# Reading a nanobody interface one side chain at a time

The target was an ImmA/IrrE family metallo-endopeptidase from an Aerophobetes bacterium.

Target sequence: MNLKDLDAILKKVTSRFRIVYIDFNCPEFAPYRKRKIGGIVRFDERAIYFHRGLSEKEEKLTWLHEILSIYYYEEGILRHDDEIEKEARKLYDQLEVRSILKKYIDNLT

Starting nanobody, numbered sequentially along the chain: QVQLVESGGGVVQPGRSLRLSCAASGSTSSVFIMGWYRQAPGKQRELVASINVGSGNANYADSVKGRFTISRDNSKNTMYLQMNSLKPEDTAVYYCYAAGFRDPGVLRPGFDLYWGQGTQVTVSS

Predicted starting complex, target first:
Amino acid sequence: MNLKDLDAILKKVTSRFRIVYIDFNCPEFAPYRKRKIGGIVRFDERAIYFHRGLSEKEEKLTWLHEILSIYYYEEGILRHDDEIEKEARKLYDQLEVRSILKKYIDNLT
Amino acid sequence: QVQLVESGGGVVQPGRSLRLSCAASGSTSSVFIMGWYRQAPGKQRELVASINVGSGNANYADSVKGRFTISRDNSKNTMYLQMNSLKPEDTAVYYCYAAGFRDPGVLRPGFDLYWGQGTQVTVSS
């Protein structure tokens, strides 16, 4: 995946899904927190939940993971979670990717 | 559990067509993607086509684009692969597969995969 594709995917996903930050220690999200999952896509709600306690690096990696997951899901492409995580980490290593993510994250205010 | 049964394979001459079917039964409400892999003798299993059950968006391997079409009949829980302009290199065992949400409506933490037993397609003169 290249930078042009990433920005387009971010735009598409963020226009169609609500972004919600919540403390995953609450009862509904606690099972995910125990498994060290910092992001959840709920398609029935058209929402992406992020754990409010993520570090800056964890937050960006989680954004990449969830955005890629939604992209592949909607395109009808299967990707295993560890494949997506590997792709997310490769993208994160690029300064331009981190800058694009910061733009979208900061725009949530 | 989801059970998948393929049908429609056979022996055909180059340039001809076949239509594969994959009937899904069991806990099919959790299924969000269905598709086809194929494996030729001595080769790795490769993705042929896949379809998002809800949106109908489909994806194809480059080697089959323009020749193969994946589709689904929601009323019958059946997926189809229309294979036109068949070539000898399309000879393989074709496996249908399905991915079902592990948590209802939630993509992470994962999905379960279900596989059919495979159906042979042989393209030879």

All structures and binding effects described here were computed, not measured.

## CDR2 and target Glu74

The first variant, N52S with S55L, was worth a look because it improved predicted binding. In the binder's CDR2 loop, Asn52 had hydrogen-bonded to the backbone of target Tyr73. The shorter Ser52 bonded to the backbone of target Glu74 instead and rested against that residue. Leu55 also leaned on Glu74, which Ser55 had only grazed.

A closer fit at this helix end may explain the gain, though neither substitution was tested alone. Both were carried forward as the running best.

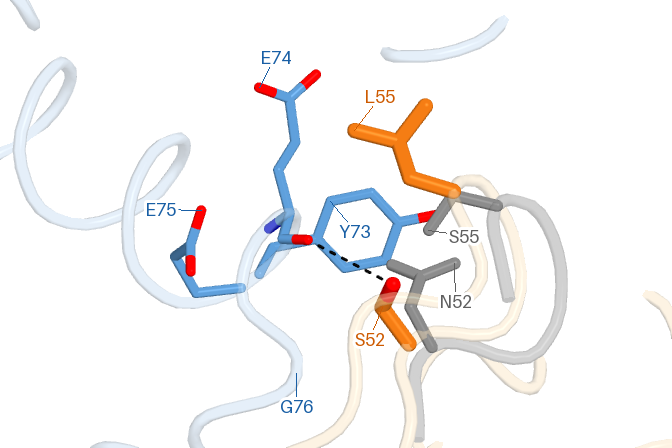
N52S and S55L beside target Tyr73 through Gly76, with old side chains in gray, new ones in orange and target residues in blue. Throughout, dashed lines are the polar contacts of just the one model drawn; the text counts only contacts that most of the models share.

## CDR3, from target Tyr32 to Leu78

The D103E variant's predicted grip on the target was looser than before. Binder Asp103 had hydrogen-bonded to target Tyr32, and the longer glutamate kept that bond while adding some packing against the tyrosine. These contacts did not explain the loss. Asp103 stayed.

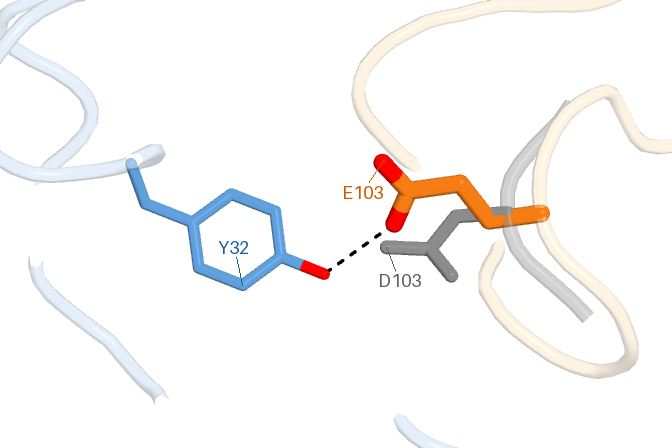
D103E beside target Tyr32.

Relative to the running best, V106I with L107Y made the modelled interaction neither stronger nor weaker. Ile106 settled against target Tyr32, Ile40 and Arg42, which valine had only skimmed. Tyr107 gave up leucine's backbone hydrogen bond to target Val41 and its packing with Val41, Ile70 and Tyr73. In exchange, it met target Phe43 and Ile84 and bonded to the backbone of Arg79. Gains and losses may have cancelled, and neither substitution was kept.

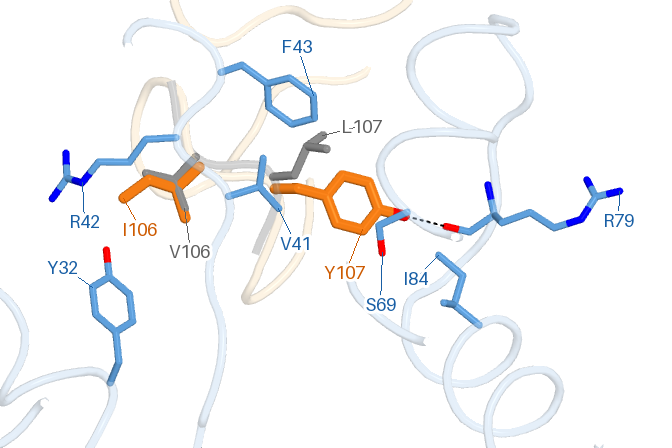
V106I and L107Y among target Tyr32, Val41, Arg42, Phe43, Ser69, Arg79 and Ile84.

## Around the target's Gly76–Leu78 loop

L113I deserved a look because it impaired predicted binding. Both side chains at this CDR3 position lay against target Leu78, so the contacts offered no clear cause. Isoleucine branches closer to the backbone and may have fitted less comfortably. Leu113 was retained.

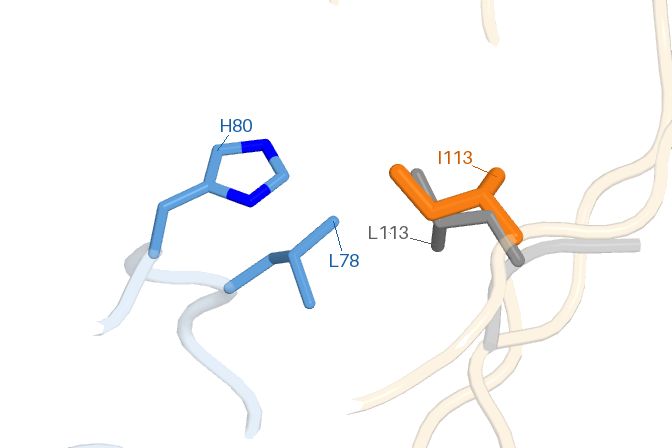
L113I near target Leu78 and His80.

The A99H variant's computed hold on the target was far looser than before. Ala99, in CDR3, had just brushed target Leu78, and with histidine there the binder could not be placed reliably. A larger, more polar ring may have been hard to accommodate beside that leucine. The alanine remained.

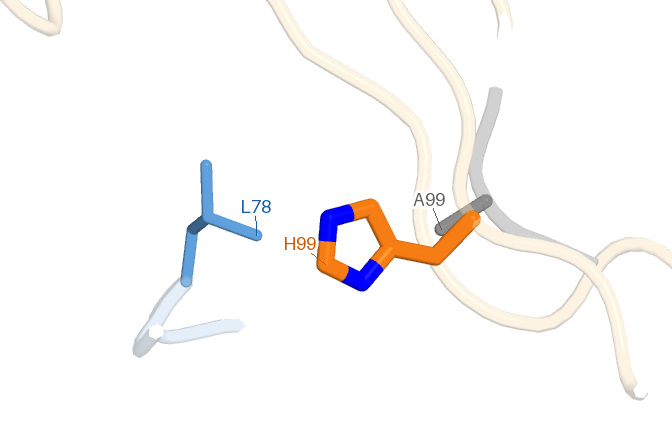
A99H beside target Leu78.

Relative to the running best, I33H made the predicted interaction much weaker. Ile33, in CDR1, had nestled against target Gly76, Ile77 and Leu78, while the variant yielded no trustworthy complex. This largely nonpolar stretch probably suited an aliphatic side chain better than an imidazole ring, whose nitrogens need hydrogen-bond partners when buried. Ile33 stayed.

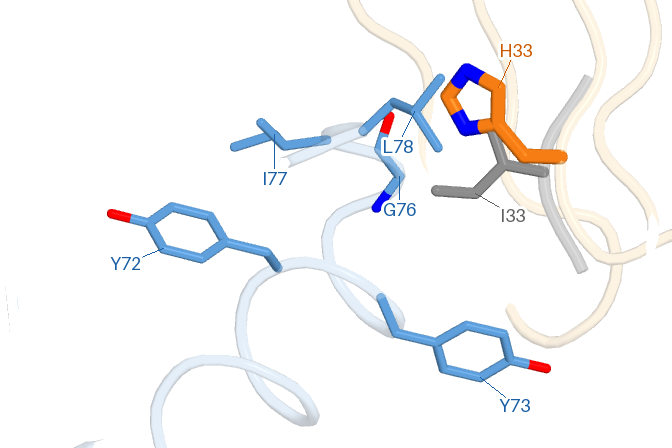
I33H with target Tyr72, Tyr73, Gly76, Ile77 and Leu78.

## CDR2 along target Glu74–Ile77

I51Y merited attention because it impaired modelled binding, and it was dropped. Binder Ile51 had made only glancing contact with target Gly76, and the variant's binding position was uncertain. With so little direct contact to lose, the bulky tyrosine may have disturbed the nanobody's own packing.

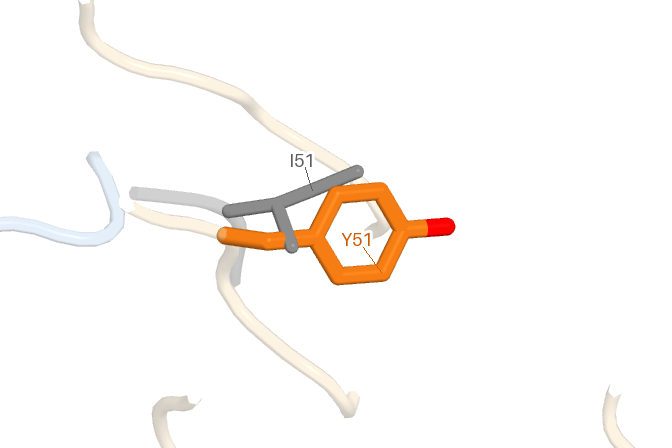
I51Y in the binder, with no target residue close enough to be drawn.

The L55N variant's grip was predicted to be looser than before. Asparagine replaced leucine's packing against target Glu74 with a hydrogen bond to that residue's backbone. A polar group must shed water to form such a bond, so the trade may not have repaid the lost packing. Leu55 was kept.

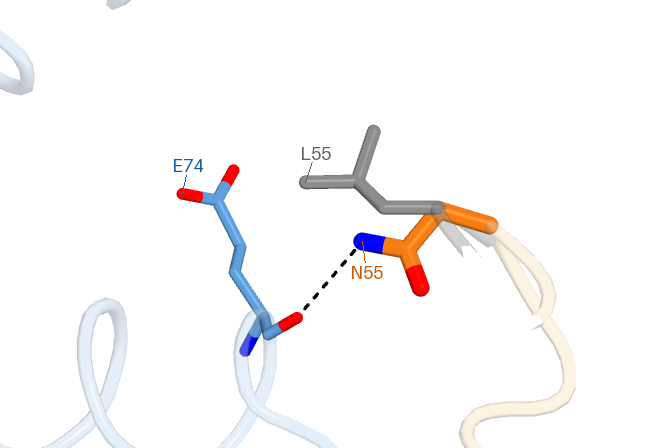
L55N beside target Glu74.

Compared with the running best, N59D made the computed interaction far weaker. Binder Asn59 had hydrogen-bonded to the backbone of target Glu75 and rested against Ile77. No dependable arrangement emerged for the variant. Aspartate has nearly the same shape, but it lacks the amide's hydrogen-bond donor and would bring negative charge near target Glu74 and Glu75. Either could have hurt, and Asn59 remained.

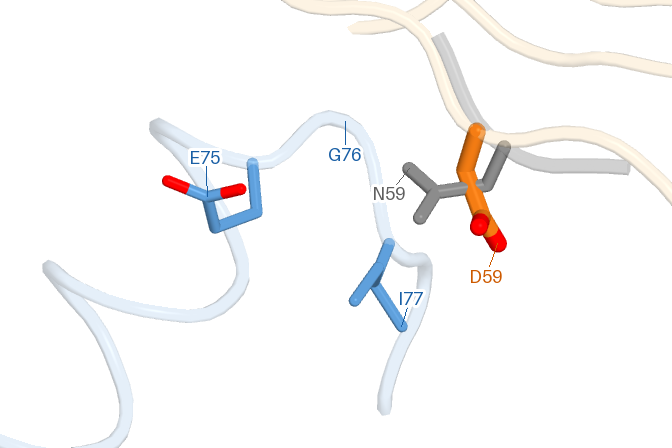
N59D with target Glu75, Gly76 and Ile77.

## Beside target Arg35 and Arg46

P109V was worth a look because it greatly improved predicted binding. In CDR3, Pro109 had touched target Tyr32 and Arg35, and valine kept the Arg35 contact. Next door, binder Arg108 gained a hydrogen bond to the backbone of target Gly39. Binder Phe32 also regained contact with target Leu78, while binder Leu107 lost its contacts with target Val41 and Ser69.

Proline restricts the backbone, so replacing it may have let the loop settle differently, with the benefit arising at other residues. Val109 joined the running best.

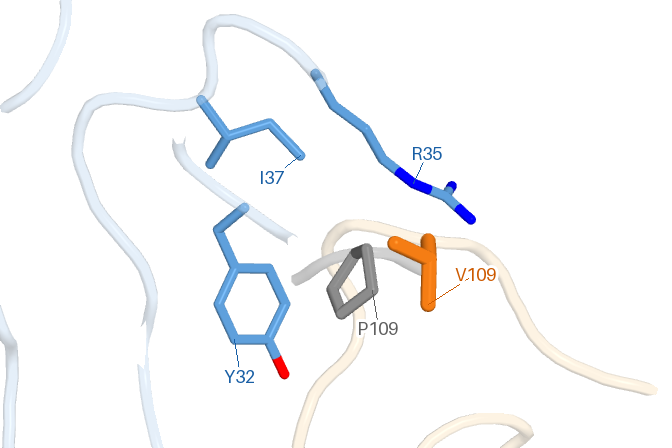
P109V with target Tyr32, Arg35 and Ile37.

The G54E variant's modelled grip was tighter than before. Gly54, in CDR2, had no consistent partner on the target. Glutamate formed a salt bridge with target Arg46 and both hydrogen-bonded to and lay against Tyr73. These additions apparently outweighed the loss of binder Ser52's bond to the backbone of target Glu74. The new negative charge had a positive partner within reach, and Glu54 was carried forward.

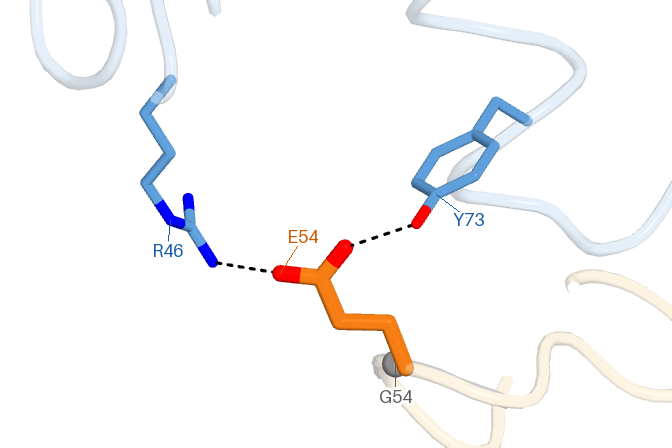
G54E with target Arg46 and Tyr73.

## CDR2 and CDR3 around target Phe43 and Tyr73

Relative to the running best, L107F made the predicted interaction far weaker. Binder Leu107 had been lying against target Phe43 and Tyr73, whereas phenylalanine met Ser69 and Ile84 instead. Leaving the aromatic pair was plausibly costly. The tyrosine tolerated here earlier had reached Phe43 and made a hydrogen bond, although it came with V106I and in a different background. Leu107 stayed.

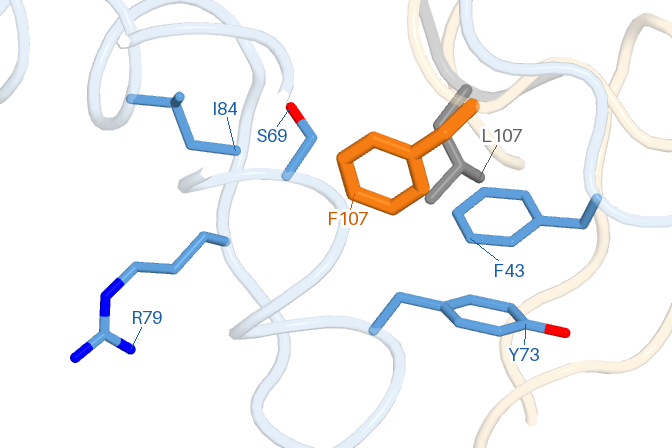
L107F among target Phe43, Ser69, Tyr73, Arg79 and Ile84.

S52N with A99V deserved attention because the pair impaired computed binding. Binder Ser52 by now only skirted the target, and asparagine restored the original bond to the backbone of target Tyr73. Val99 touched target Leu78, as Ala99 did in the running best, but binder Phe32 lost its contact with that leucine. Crowding around Leu78 was one possible cause, though the two effects could not be separated. Neither substitution was kept.

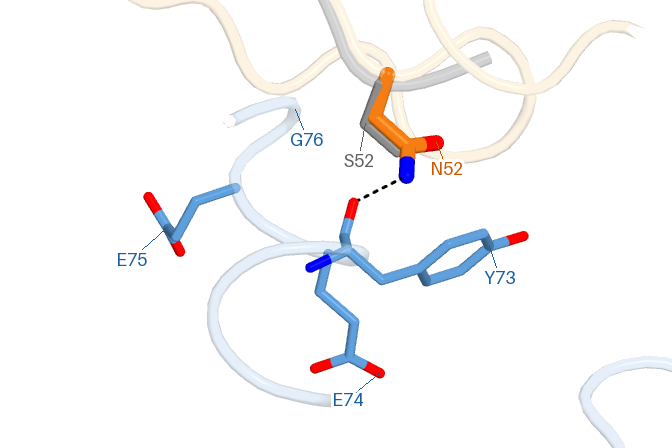
S52N beside target Tyr73, Glu74, Glu75 and Gly76.

With F101W and G105L together, the variant's predicted hold was much looser than before. Trp101 kept phenylalanine's contacts with target Phe43 and Tyr73. Leu105 swapped glycine's backbone hydrogen bond with target Phe43 for one with Val41 and leaned on Arg42. Elsewhere, binder Glu54 and Asp103 lost their bonds to target Tyr73 and Tyr32, respectively. This suggested that CDR3 had shifted along the target's strand, but neither substitution could be blamed alone. Both were discarded.

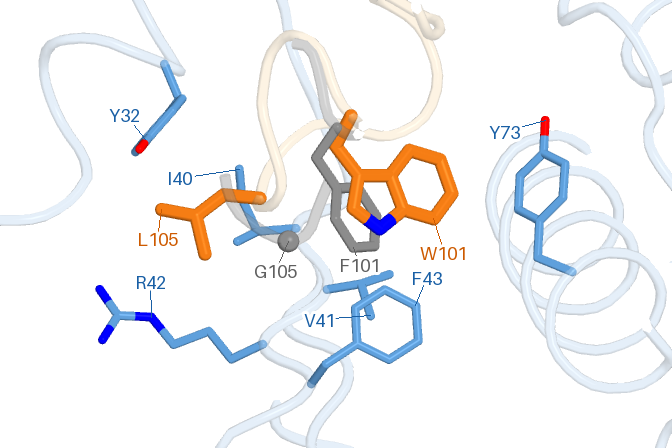
F101W and G105L with target Tyr32, Ile40 through Phe43, and Tyr73, with the old binder laid onto the new pose.

## The target's Glu74–Glu75 pair

Against the running best, N57D with N59D made the modelled interaction far weaker. The two binder asparagines had hydrogen-bonded to the backbones of target Glu74 and Glu75, and the variant could not be positioned with confidence. Two more carboxylates near two glutamates probably caused repulsion. However, N59D alone had already been very damaging, so the cost of N57D remained unknown. Both asparagines stayed.

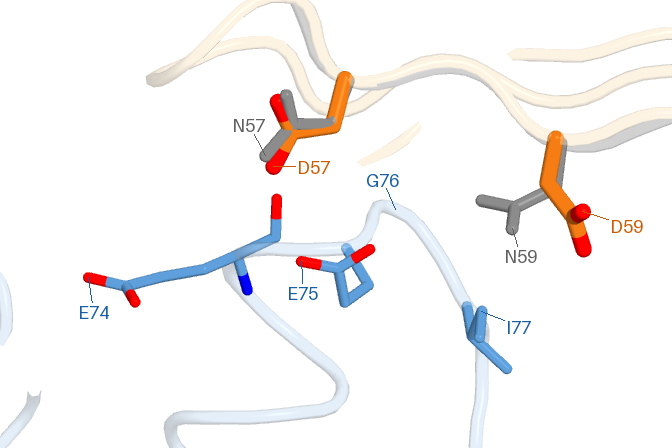
N57D and N59D beside target Glu74 through Ile77, with the variant laid onto the earlier design's pose.

## The backbone and ring of target Phe43

G105V was worth examining because it severely impaired predicted binding. Valine rested against target Arg42 but lost glycine's backbone hydrogen bond with Phe43. Binder Glu54 and Asp103 again lost their bonds to the target tyrosines. Valine's branching next to the main chain may have disfavored the loop shape that these bonds required. Gly105 was retained.

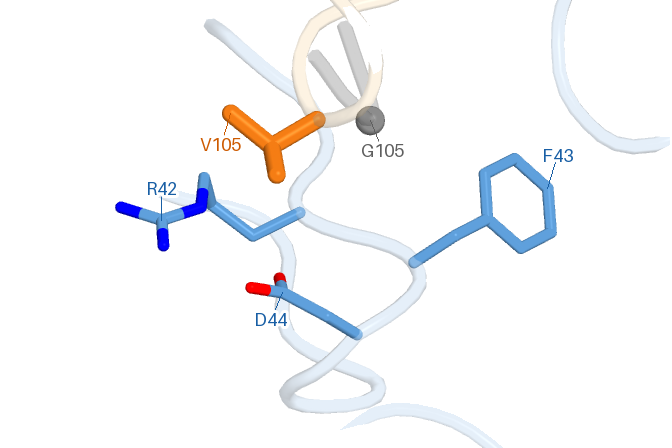
G105V with target Arg42, Phe43 and Asp44.

The F101L variant's computed grip was far looser than before. Binder Phe101 had pressed against target Phe43 and Tyr73, while leucine scarcely reached Tyr73. Binder Leu107 also lost contact with both rings, which suggested that Phe101 supported a shared hydrophobic cluster. The phenylalanine stayed.

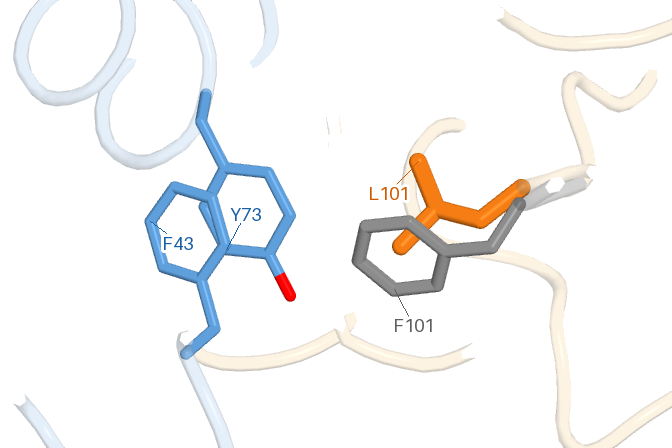
F101L with target Phe43 and Tyr73.

Relative to the running best, G105Y left the predicted interaction about as strong as it had been. Tyrosine preserved the backbone hydrogen bond with target Phe43 and added contact with Asp44. Size alone therefore could not explain the earlier losses involving position 105, and keeping that bond seemed to matter more. With no clear gain, Gly105 remained.

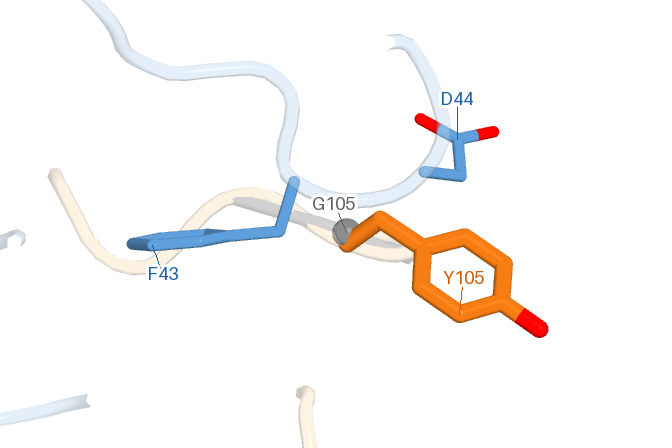
G105Y with target Phe43 and Asp44.

## The whole interface

The best design overall carried N52S, G54E, S55L and P109V. It was predicted to bind far better than the starting nanobody, and its interface was modelled with confidence.

Final sequence: QVQLVESGGGVVQPGRSLRLSCAASGSTSSVFIMGWYRQAPGKQRELVASISVELGNANYADSVKGRFTISRDNSKNTMYLQMNSLKPEDTAVYYCYAAGFRDPGVLRVGFDLYWGQGTQVTVSS

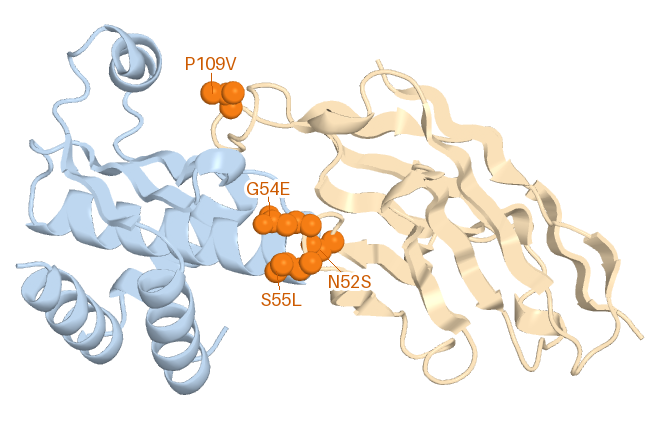
The final complex, with the target in pale blue, the binder in pale orange and side chains that differ from the start as orange spheres.

The predictions favored a binder that covered two hydrophobic patches. Target Phe43 and Tyr73 were best served by phenylalanine at binder position 101 and leucine at 107. The target's Gly76–Leu78 loop was met by binder Phe32, Phe111, an aliphatic Ile33 and a small Ala99, with leucine preferred over isoleucine at 113.

In CDR2, the favored combination was serine at 52, leucine at 55, a glutamate at 54 to reach target Arg46, and neutral asparagines at 57 and 59 to bond with the target's backbone. In CDR3, it was valine over proline at 109, aspartate at 103, and a residue at 105 that kept the backbone bond to target Phe43. Binder Arg108 formed a salt bridge with target Glu66, although its contribution was never tested by substitution.

On the binder, the predictions argued against histidine at 33 or 99, tyrosine at 51, asparagine at 55, aspartate at 59, valine at 105, and exchanging leucine and phenylalanine at either 101 or 107. More broadly, they favored added charge where it had an opposite partner, and added bulk only where the surrounding interface could accommodate it.